An arginine on a loop of the target is the most distinctive residue of this site, a long, charged side chain that the starting binder approaches from two helices. The target is a bacterial HTH cro/C1-type domain-containing protein (possibly just one domain of it), and the binder is an 85-residue minibinder.

Target sequence: MSLTPAQCRAARGLVNWSQTRLAEEAGVSRATVTSFEAEKRVPIGNNLDAIRSALEAAGVEFIPENGGGAGVRSKH

Starting binder: SINIKEIFKNLSKDASDEEIQKIVDEILEGIKKDPEAMAEQFMAAKPGTKATYKVNNKLDEMIDKDPELSELFSKAQKKVKLKNQ

The predicted pose of the binder on its target:
Amino acid sequence: MSLTPAQCRAARGLVNWSQTRLAEEAGVSRATVTSFEAEKRVPIGNNLDAIRSALEAAGVEFIPENGGGAGVRSKH
Amino acid sequence: SINIKEIFKNLSKDASDEEIQKIVDEILEGIKKDPEAMAEQFMAAKPGTKATYKVNNKLDEMIDKDPELSELFSKAQKKVKLKNQ
């Protein structure tokens, strides 16, 4: 699974979560979320999957690239 | 040299926090000595147990809290990713 920093920031906005809240839900440190969203470092693979999964469980759908950039939307 | 696949294979799923931290410290020293070799190994290794997930979570935490280590490993991760494309 892949997840971009932009998708992560947008997804948090959709569910109105802080970086701290996302870290808690994903079971990762806040520093890892902060570094990822600041485009400083990509987490080791299982932690990126954990972040994506937490956002999906909160109601976010991730849209793959398909001629445009990758995106996010609310599930409904 | 450190072998991530062998470490994960031999790590008990019920390993203690102390055992996990000891392994994390060993891996961090390996990253400092040869960050590209370690980055390559992590691309190939897959955690499959609670204990191996804890190792990776703790590694990311410690790397991301240390600016010099974060930059060192980030450069290595990017270089290995480009080589393997």
């Amino acid at each position: 699974m892949s997840l971009t920093p932009a998708q992560c920031r947008a997804a948090r906005g959709l569910v109105n979560w802080s970086q701290t809240r996302l870290a808690e839900e994903a079971g990762v440190s806040r520093a890892t979320v902060t570094s990822f969203e600041a485009e400083k470092r990509v987490p080791i693979g299982n932690n990126l999957d954990a972040i994506r999964s937490a956002l999906e469980a909160a109601g976010v759908e991730f849209i793959p690239e398909n001629g445009g950039g990758a995106g996010v939307r609310s599930k409904h | 040299s450190i072998n991530i696949k062998e470490i994960f294979k031999n790590l008990s799923k019920d390993a203690s926090d102390e055992e996990i931290q000891k392994i994390v410290d060993e891996i961090l020293e390996g990253i400092k000595k040869d960050p590209e070799a370690m980055a390559e190994q992590f691309m190939a290794a897959k955690p499959g147990t609670k204990a191996t997930y804890k190792v990776n979570n703790k590694l990311d935490e410690m790397i991301d809290k240390d600016p010099e280590l974060s930059e060192l490993f980030s450069k290595a991760q990017k270089k290995v990713k480009l080589k393997n494309q």

All structures and outcomes here come from comparing computer-predicted interfaces, and none is measured.

At the start, binder helix 4 lies across the site. Its Asp60 and Asp64 form salt bridges with that arginine, target Arg41, which binder Ser74 and Gln77 also reach from helix 5. Nearby, binder Phe42, Asn56 and Leu59 gather around target Ile44. Every edit is to the binder, and each design is made from and compared with the baseline, meaning the best design so far.

I63F, in helix 4, is predicted to diminish binding. The original isoleucine rests against target Arg41, whose side chain offers a hydrocarbon stretch as well as a charge. With phenylalanine, the binder cannot be placed reliably, so the idea that the ring is too bulky is only an inference.

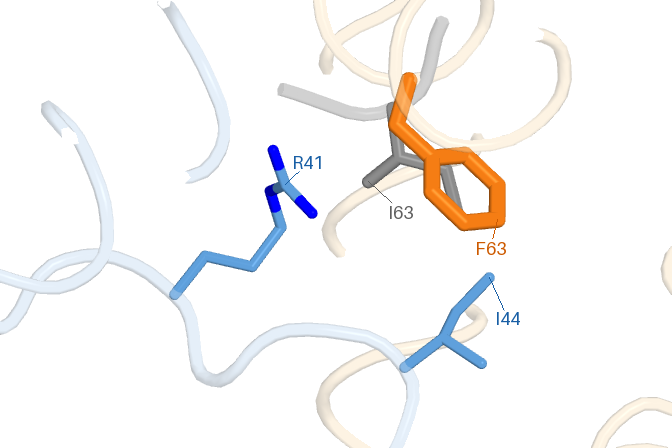
I63F beside target Arg41 and Ile44, with the old side chain in gray, the new one in orange and target residues in blue. These views use one predicted model apiece and draw its polar contacts as dashes; the text counts only contacts that most of the models share.

I63A makes the same position smaller and underperforms in silico. Alanine suits a helix, but its methyl group probably cannot reach target Arg41 as isoleucine does. The modelled complex is too uncertain to confirm this.

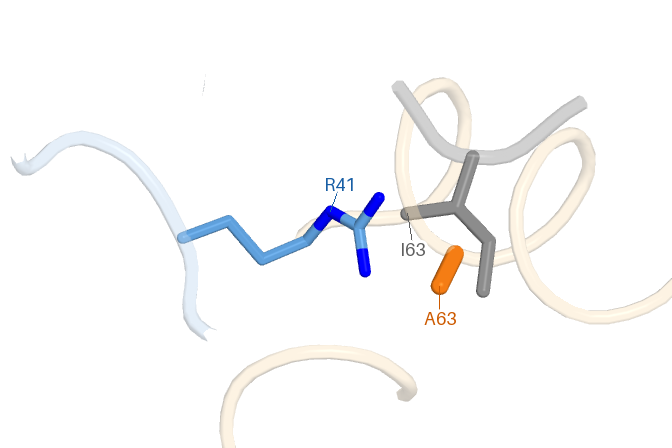
I63A shown with target Arg41.

With L59E, also in helix 4, predicted binding is much weaker. Leucine makes a hydrophobic contact with target Ile44, and the glutamate design has no dependable binding geometry. Pressing a carboxylate against a nonpolar side chain would cost it water with little in return, which plausibly explains the loss.

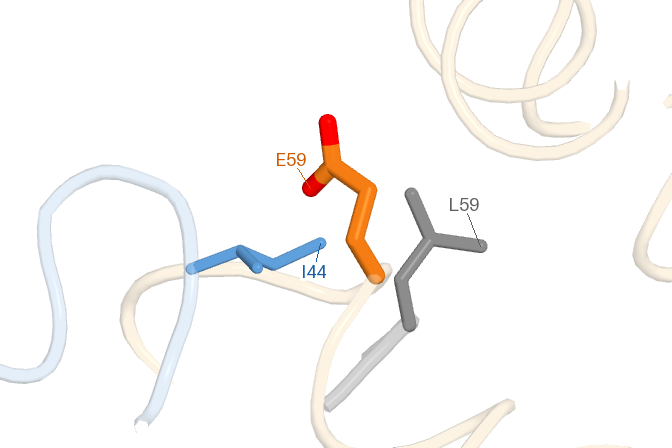
L59E shown with target Ile44.

N57H weakens predicted binding. From helix 4, binder Asn57 hydrogen-bonds to the backbone of target Gly27 and to target Asn47. Histidine can form hydrogen bonds too, but its ring may present them at the wrong spacing. Where it would sit is unresolved.

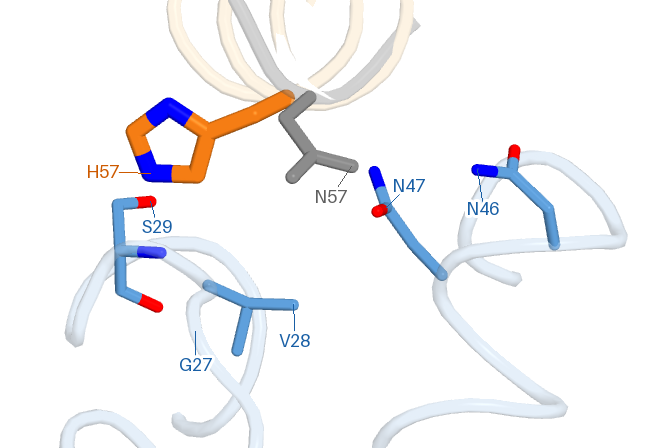
N57H among target Gly27, Val28, Ser29, Asn46 and Asn47.

S74T, in helix 5, underperforms the baseline in silico. The serine hydrogen-bonds to the backbone of target Lys40 and lies against target Arg41. Threonine keeps the hydroxyl, but its extra methyl may crowd that spot or turn the hydroxyl away, though there is no trustworthy structure to check.

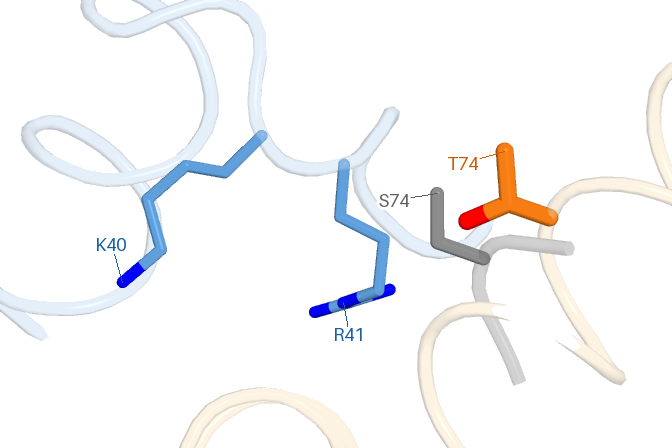
S74T next to target Lys40 and Arg41.

I63V is predicted to diminish binding. Valine is just one carbon short of the isoleucine that leans on target Arg41, yet the binder's placement becomes uncertain. Since phenylalanine, alanine and valine all lose, the position seems to need isoleucine's particular size and shape.

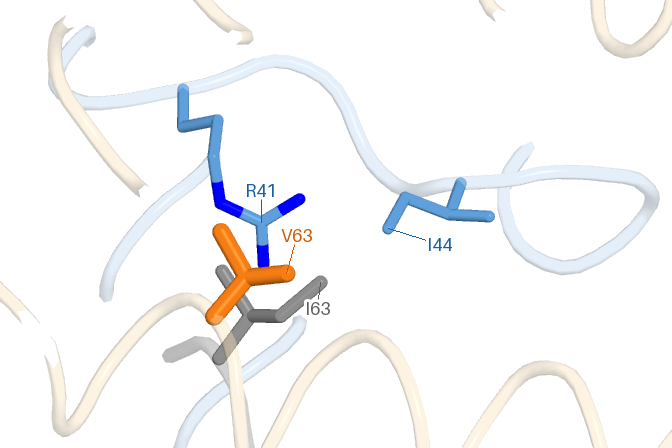
I63V near target Arg41 and Ile44.

With N56V, N57D and D60E together in helix 4, the design underperforms in silico. The three original residues form a network of hydrogen bonds to target Gly27, Ile44, Asn46 and Asn47, and binder Asp60 adds its salt bridge to target Arg41. Valine removes a polar side chain, aspartate replaces a hydrogen-bond donor with a charge, and glutamate extends the carboxylate by one carbon. Any of these could upset the network, but the model does not settle on a complex and no single edit can be blamed.

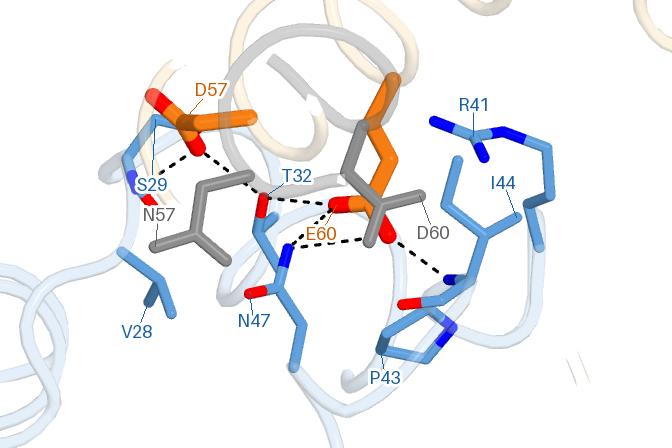
D60E and N57D near target Ser29, Arg41, Ile44 and Asn47.

Y53H leaves predicted binding about the same. The helix 4 tyrosine lies against target Asn46, whereas histidine only grazes target Asn47. That suggests the tyrosine contact contributes little in this arrangement. With no gain, the baseline keeps Tyr53.

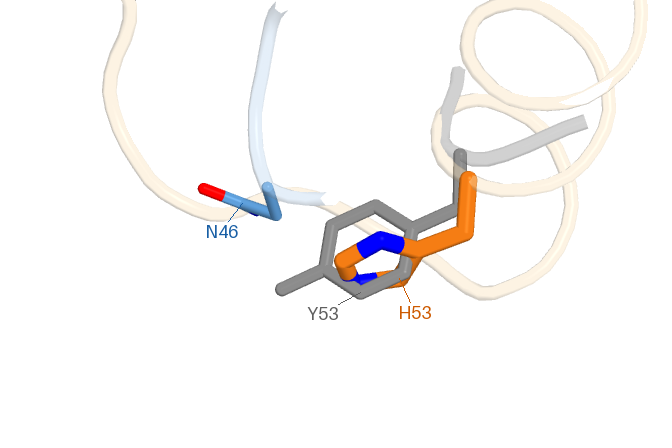
Y53H shown with target Asn46.

For F73I, in helix 5, predicted binding is weaker. Phenylalanine only brushes target Arg41, and the edited binder has no clear position on the target, so the contacts do not explain the result. The ring might instead support the binder's own fold.

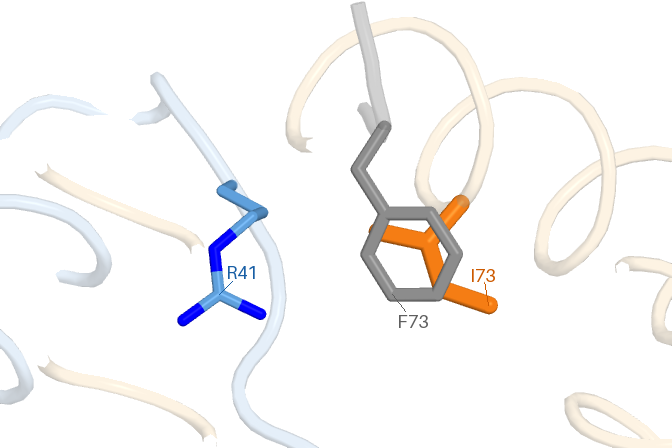
F73I shown with target Arg41.

D64P, in helix 4, is predicted to boost binding greatly. Aspartate touches target Ala31, Thr32 and Ser35, hydrogen-bonds to Thr32 and forms a salt bridge with Arg41, while proline simply rests on Arg41. Binder Glu61 and Ser74 lose contacts too.

The gains lie across the site. Binder Phe42 and Ala45 make backbone hydrogen bonds with target Asn46, and binder Lys46 forms a salt bridge with target Asp49. Proline restricts the backbone and may reshape the helix in a way that favors this other end of the interface. This design becomes the baseline.

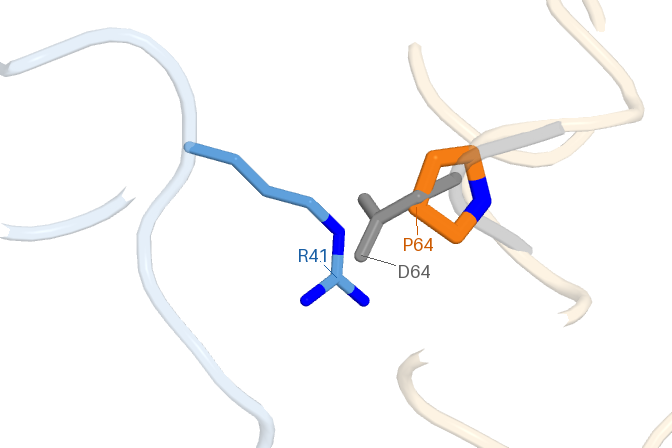
D64P shown with target Arg41.

Together, K46E, P47V and Y53W make predicted binding much weaker. In the baseline, binder Lys46 pairs with target Asp49, its loop neighbor Pro47 meets target Asn46, and binder Tyr53 now lies against target Gly27. Turning the salt bridge into a repulsion is a plausible cause, but the new complex is unresolved and no edit is isolated.

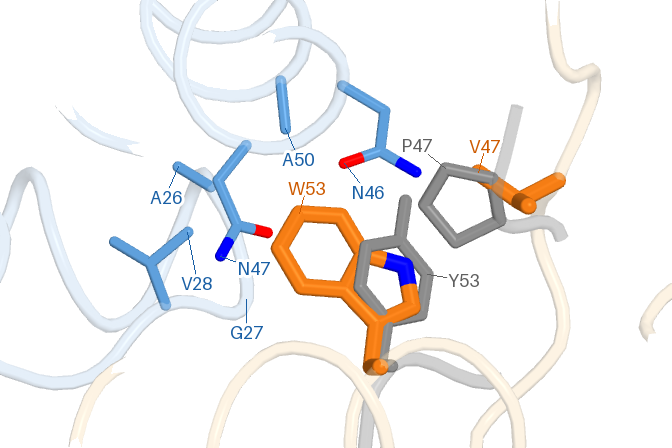
Y53W and P47V near target Gly27, Val28, Asn46 and Asn47.

K46Y outperforms the baseline in silico. The binder loop gives up its salt bridge to target Asp49, and the tyrosine instead packs against target Ile44 and makes a backbone hydrogen bond to target Asn46. The binder shifts, bringing its Ile4 onto target Ile44 and its Phe42 and Ala44 into backbone-to-backbone hydrogen bonds with target Gly45.

In exchange, binder Phe42 and Ala45 lose their bonds to target Asn46, and binder Tyr53 leaves target Gly27. Covering a hydrophobic side chain may be worth more here than a surface charge pair. Tyr46 joins Pro64 in the baseline.

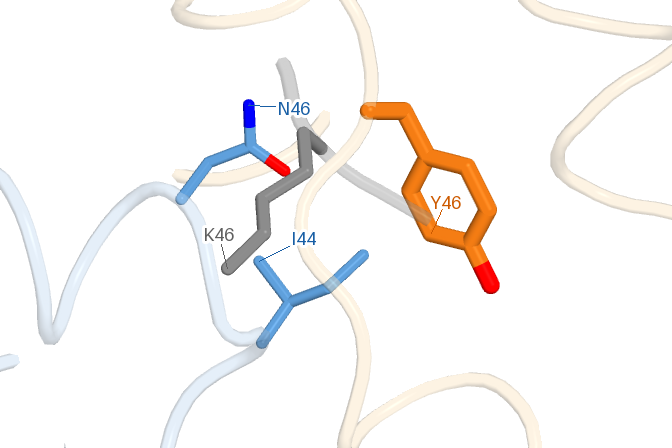
K46Y beside target Ile44 and Asn46.

N56D is predicted to diminish binding sharply. In this baseline, binder Asn56 sits against target Ile44 without its original hydrogen bonds. Aspartate has nearly the same shape but carries a charge, which may lack a partner in this particular arrangement. The model offers no reliable complex to test that idea.

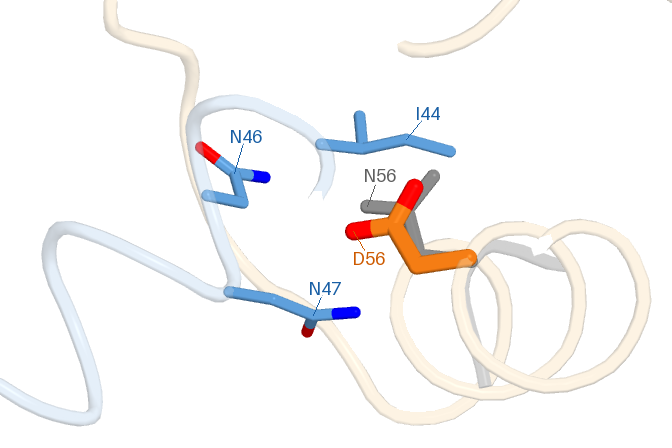
N56D among target Ile44, Asn46 and Asn47.

The design with F8L, E61P and I63V underperforms badly in silico. Beforehand, binder Phe8 in helix 1 skims target Ile44, binder Glu61 is back against target Ser29, and binder Ile63 rests on target Arg41. Afterward, the docking is uncertain. Another proline could disrupt helix 4, and I63V loses by itself in the starting design, but the blame cannot be divided.

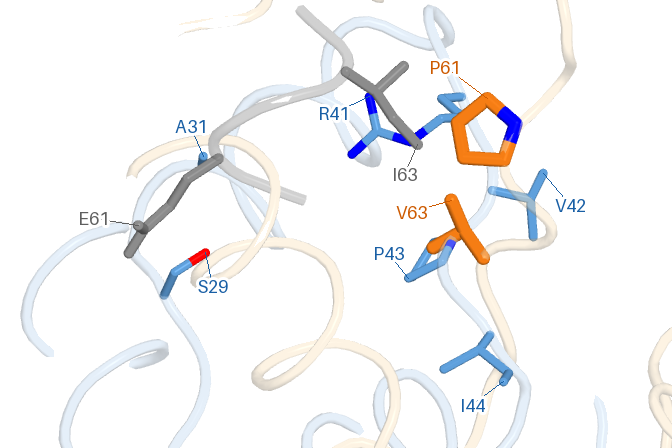
I63V and E61P with target Ser29, Ala31, Arg41 and Ile44.

P64D restores the starting residue, and predicted binding is much weaker. Aspartate recovers its contacts with target Ala31, Thr32, Ser35 and Arg41, and binder Asn56 and Asp60 regain hydrogen bonds. However, binder Ile4 leaves target Ile44, and binder Ala44 and Ala45 lose their hold on target Gly45. These losses apparently outweigh the gains, so an added salt bridge is no guarantee of improvement. Pro64 stays in the baseline.

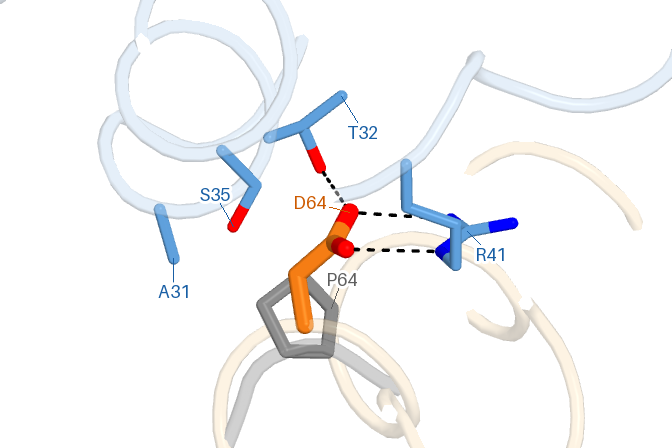
P64D facing target Ala31, Thr32, Ser35 and Arg41.

Combining I4T, F8G and Y53D greatly diminishes predicted binding. Binder Ile4 covers target Ile44, with Phe8 at its edge, and binder Tyr53 lies against target Asn46. All three edits remove nonpolar surface, and glycine may also loosen helix 1. Without a credible complex, damage to the fold cannot be separated from damage to the interface.

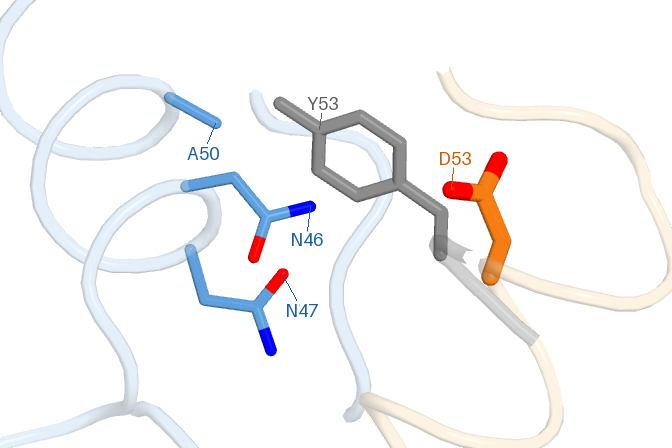
Y53D near target Asn46, Asn47 and Ala50.

Combining M43K, N56D and P64D is predicted to boost binding. The binder shifts again. Its Asp56 keeps the contact with target Ile44 and adds a hydrogen bond to target Asn46 and a backbone hydrogen bond to Asn47. Binder Asp64 re-engages target Ala31, Thr32, Ser35 and Arg41, binder Asp60 regains target Pro43 and the Ile44 backbone, and binder Ala45 moves from target Gly45 to Asp49. Binder Ile4 loses its packing and Ala44 its hydrogen bond.

N56D and P64D each lose heavily alone on the same baseline, so their effects depend on context. Binder Lys43, in helix 3, only grazes target Gly45, just as methionine does, so its contacts do not explain the reversal. It may act indirectly, or the two aspartates may need each other. All three edits pass into the baseline.

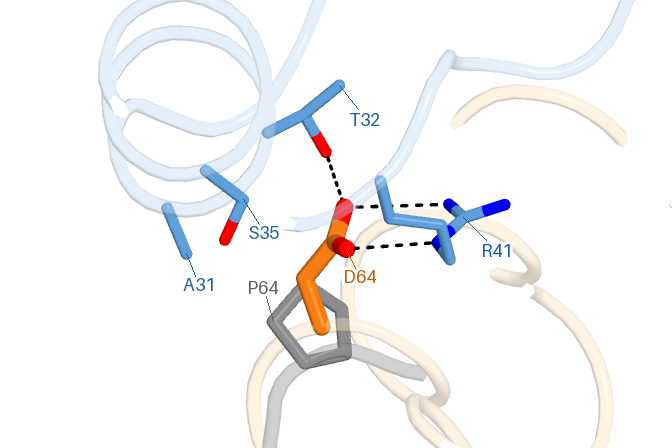
P64D, as part of the triple edit, with target Ala31, Thr32, Ser35 and Arg41.

With A44S, A45H and D64N, predicted binding is far weaker. In the binder loop, Ser44 makes no lasting target contact, and His45 hydrogen-bonds to target Asp49 where alanine touched both Asn46 and Asp49. Binder Asn64 hydrogen-bonds to target Thr32, Ser35 and Arg41 but cannot form a salt bridge. Although helix 4 gains contacts elsewhere, binder Phe42 and Tyr46 lose their backbone bonds to target Gly45 and Asn46. The missing charge, the disturbed loop or both could be responsible.

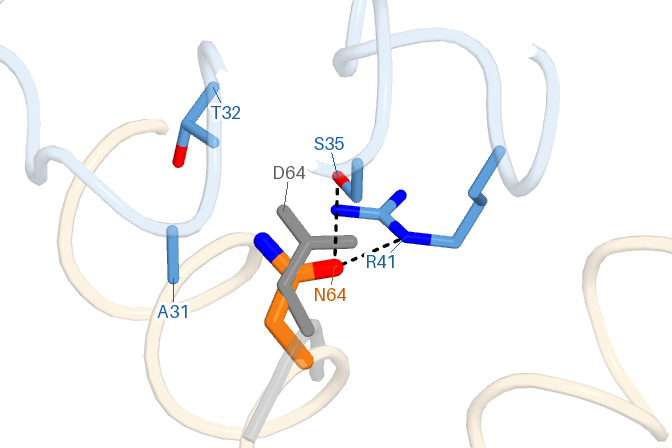
D64N facing target Ala31, Thr32, Ser35 and Arg41.

The design carrying K43R, D56R and N57E underperforms by a wide margin in silico. Binder Lys43 hardly meets the target, but Asp56 fits against target Ile44, Asn46 and Asn47, and binder Asn57 bonds to the backbone of target Gly27. Longer side chains with different charges probably spoil this close fit, though the complex is poorly defined and the edits are not separated.

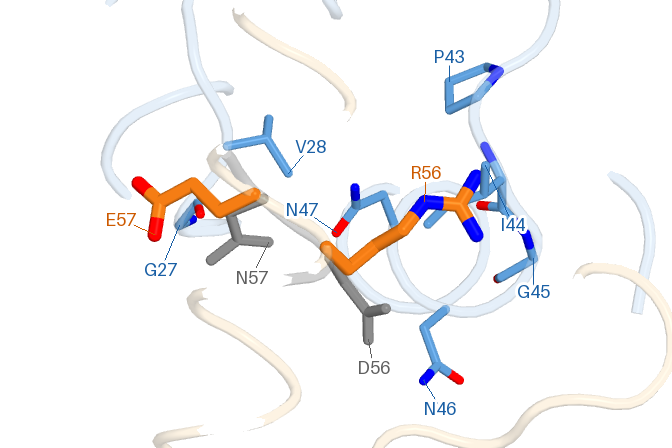
D56R and N57E near target Gly27, Ile44, Asn46 and Asn47.

The best design overall is the one produced by M43K, N56D and P64D, and its predicted binding is far stronger than that of the start, with a confidently modelled interface. Because position 64 returns to aspartate, its net edits are M43K, K46Y and N56D.

Final binder: SINIKEIFKNLSKDASDEEIQKIVDEILEGIKKDPEAMAEQFKAAYPGTKATYKVDNKLDEMIDKDPELSELFSKAQKKVKLKNQ

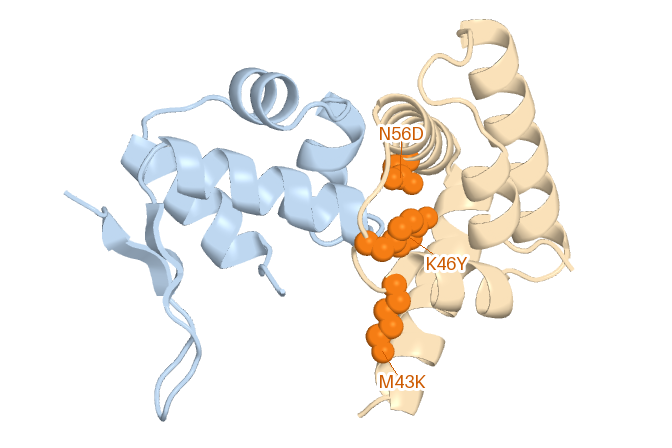
The whole final complex, with the target in pale blue, the binder in pale orange and side chains that differ from the start as orange spheres.

The predictions favor a binder that surrounds target Arg41 with both charge and packing. In the best design, binder Asp60 and Asp64 supply the salt bridges, Ile63 provides a fitted hydrophobic surface, and Ser74 and Gln77 meet the arginine while bonding to the target backbone on either side. Proline is favored at binder position 64 in some backgrounds, so that choice depends on the rest of the sequence.

Along target Ile44 to Asn47, the predictions favor nonpolar cover and close hydrogen bonding. Binder Phe42 covers Ile44 and pairs with the target backbone at Gly45, while binder Tyr46 makes a backbone bond to target Asn46. Short polar side chains suit binder positions 56, 57 and 60, with aspartate at 56 favored only alongside its companion edits. The things to avoid are a charge in place of binder Leu59, resizing Ile63, β-branched replacements for Phe73 or Ser74 and, on the weaker evidence of combined edits, longer side chains at 56, 57 and 60.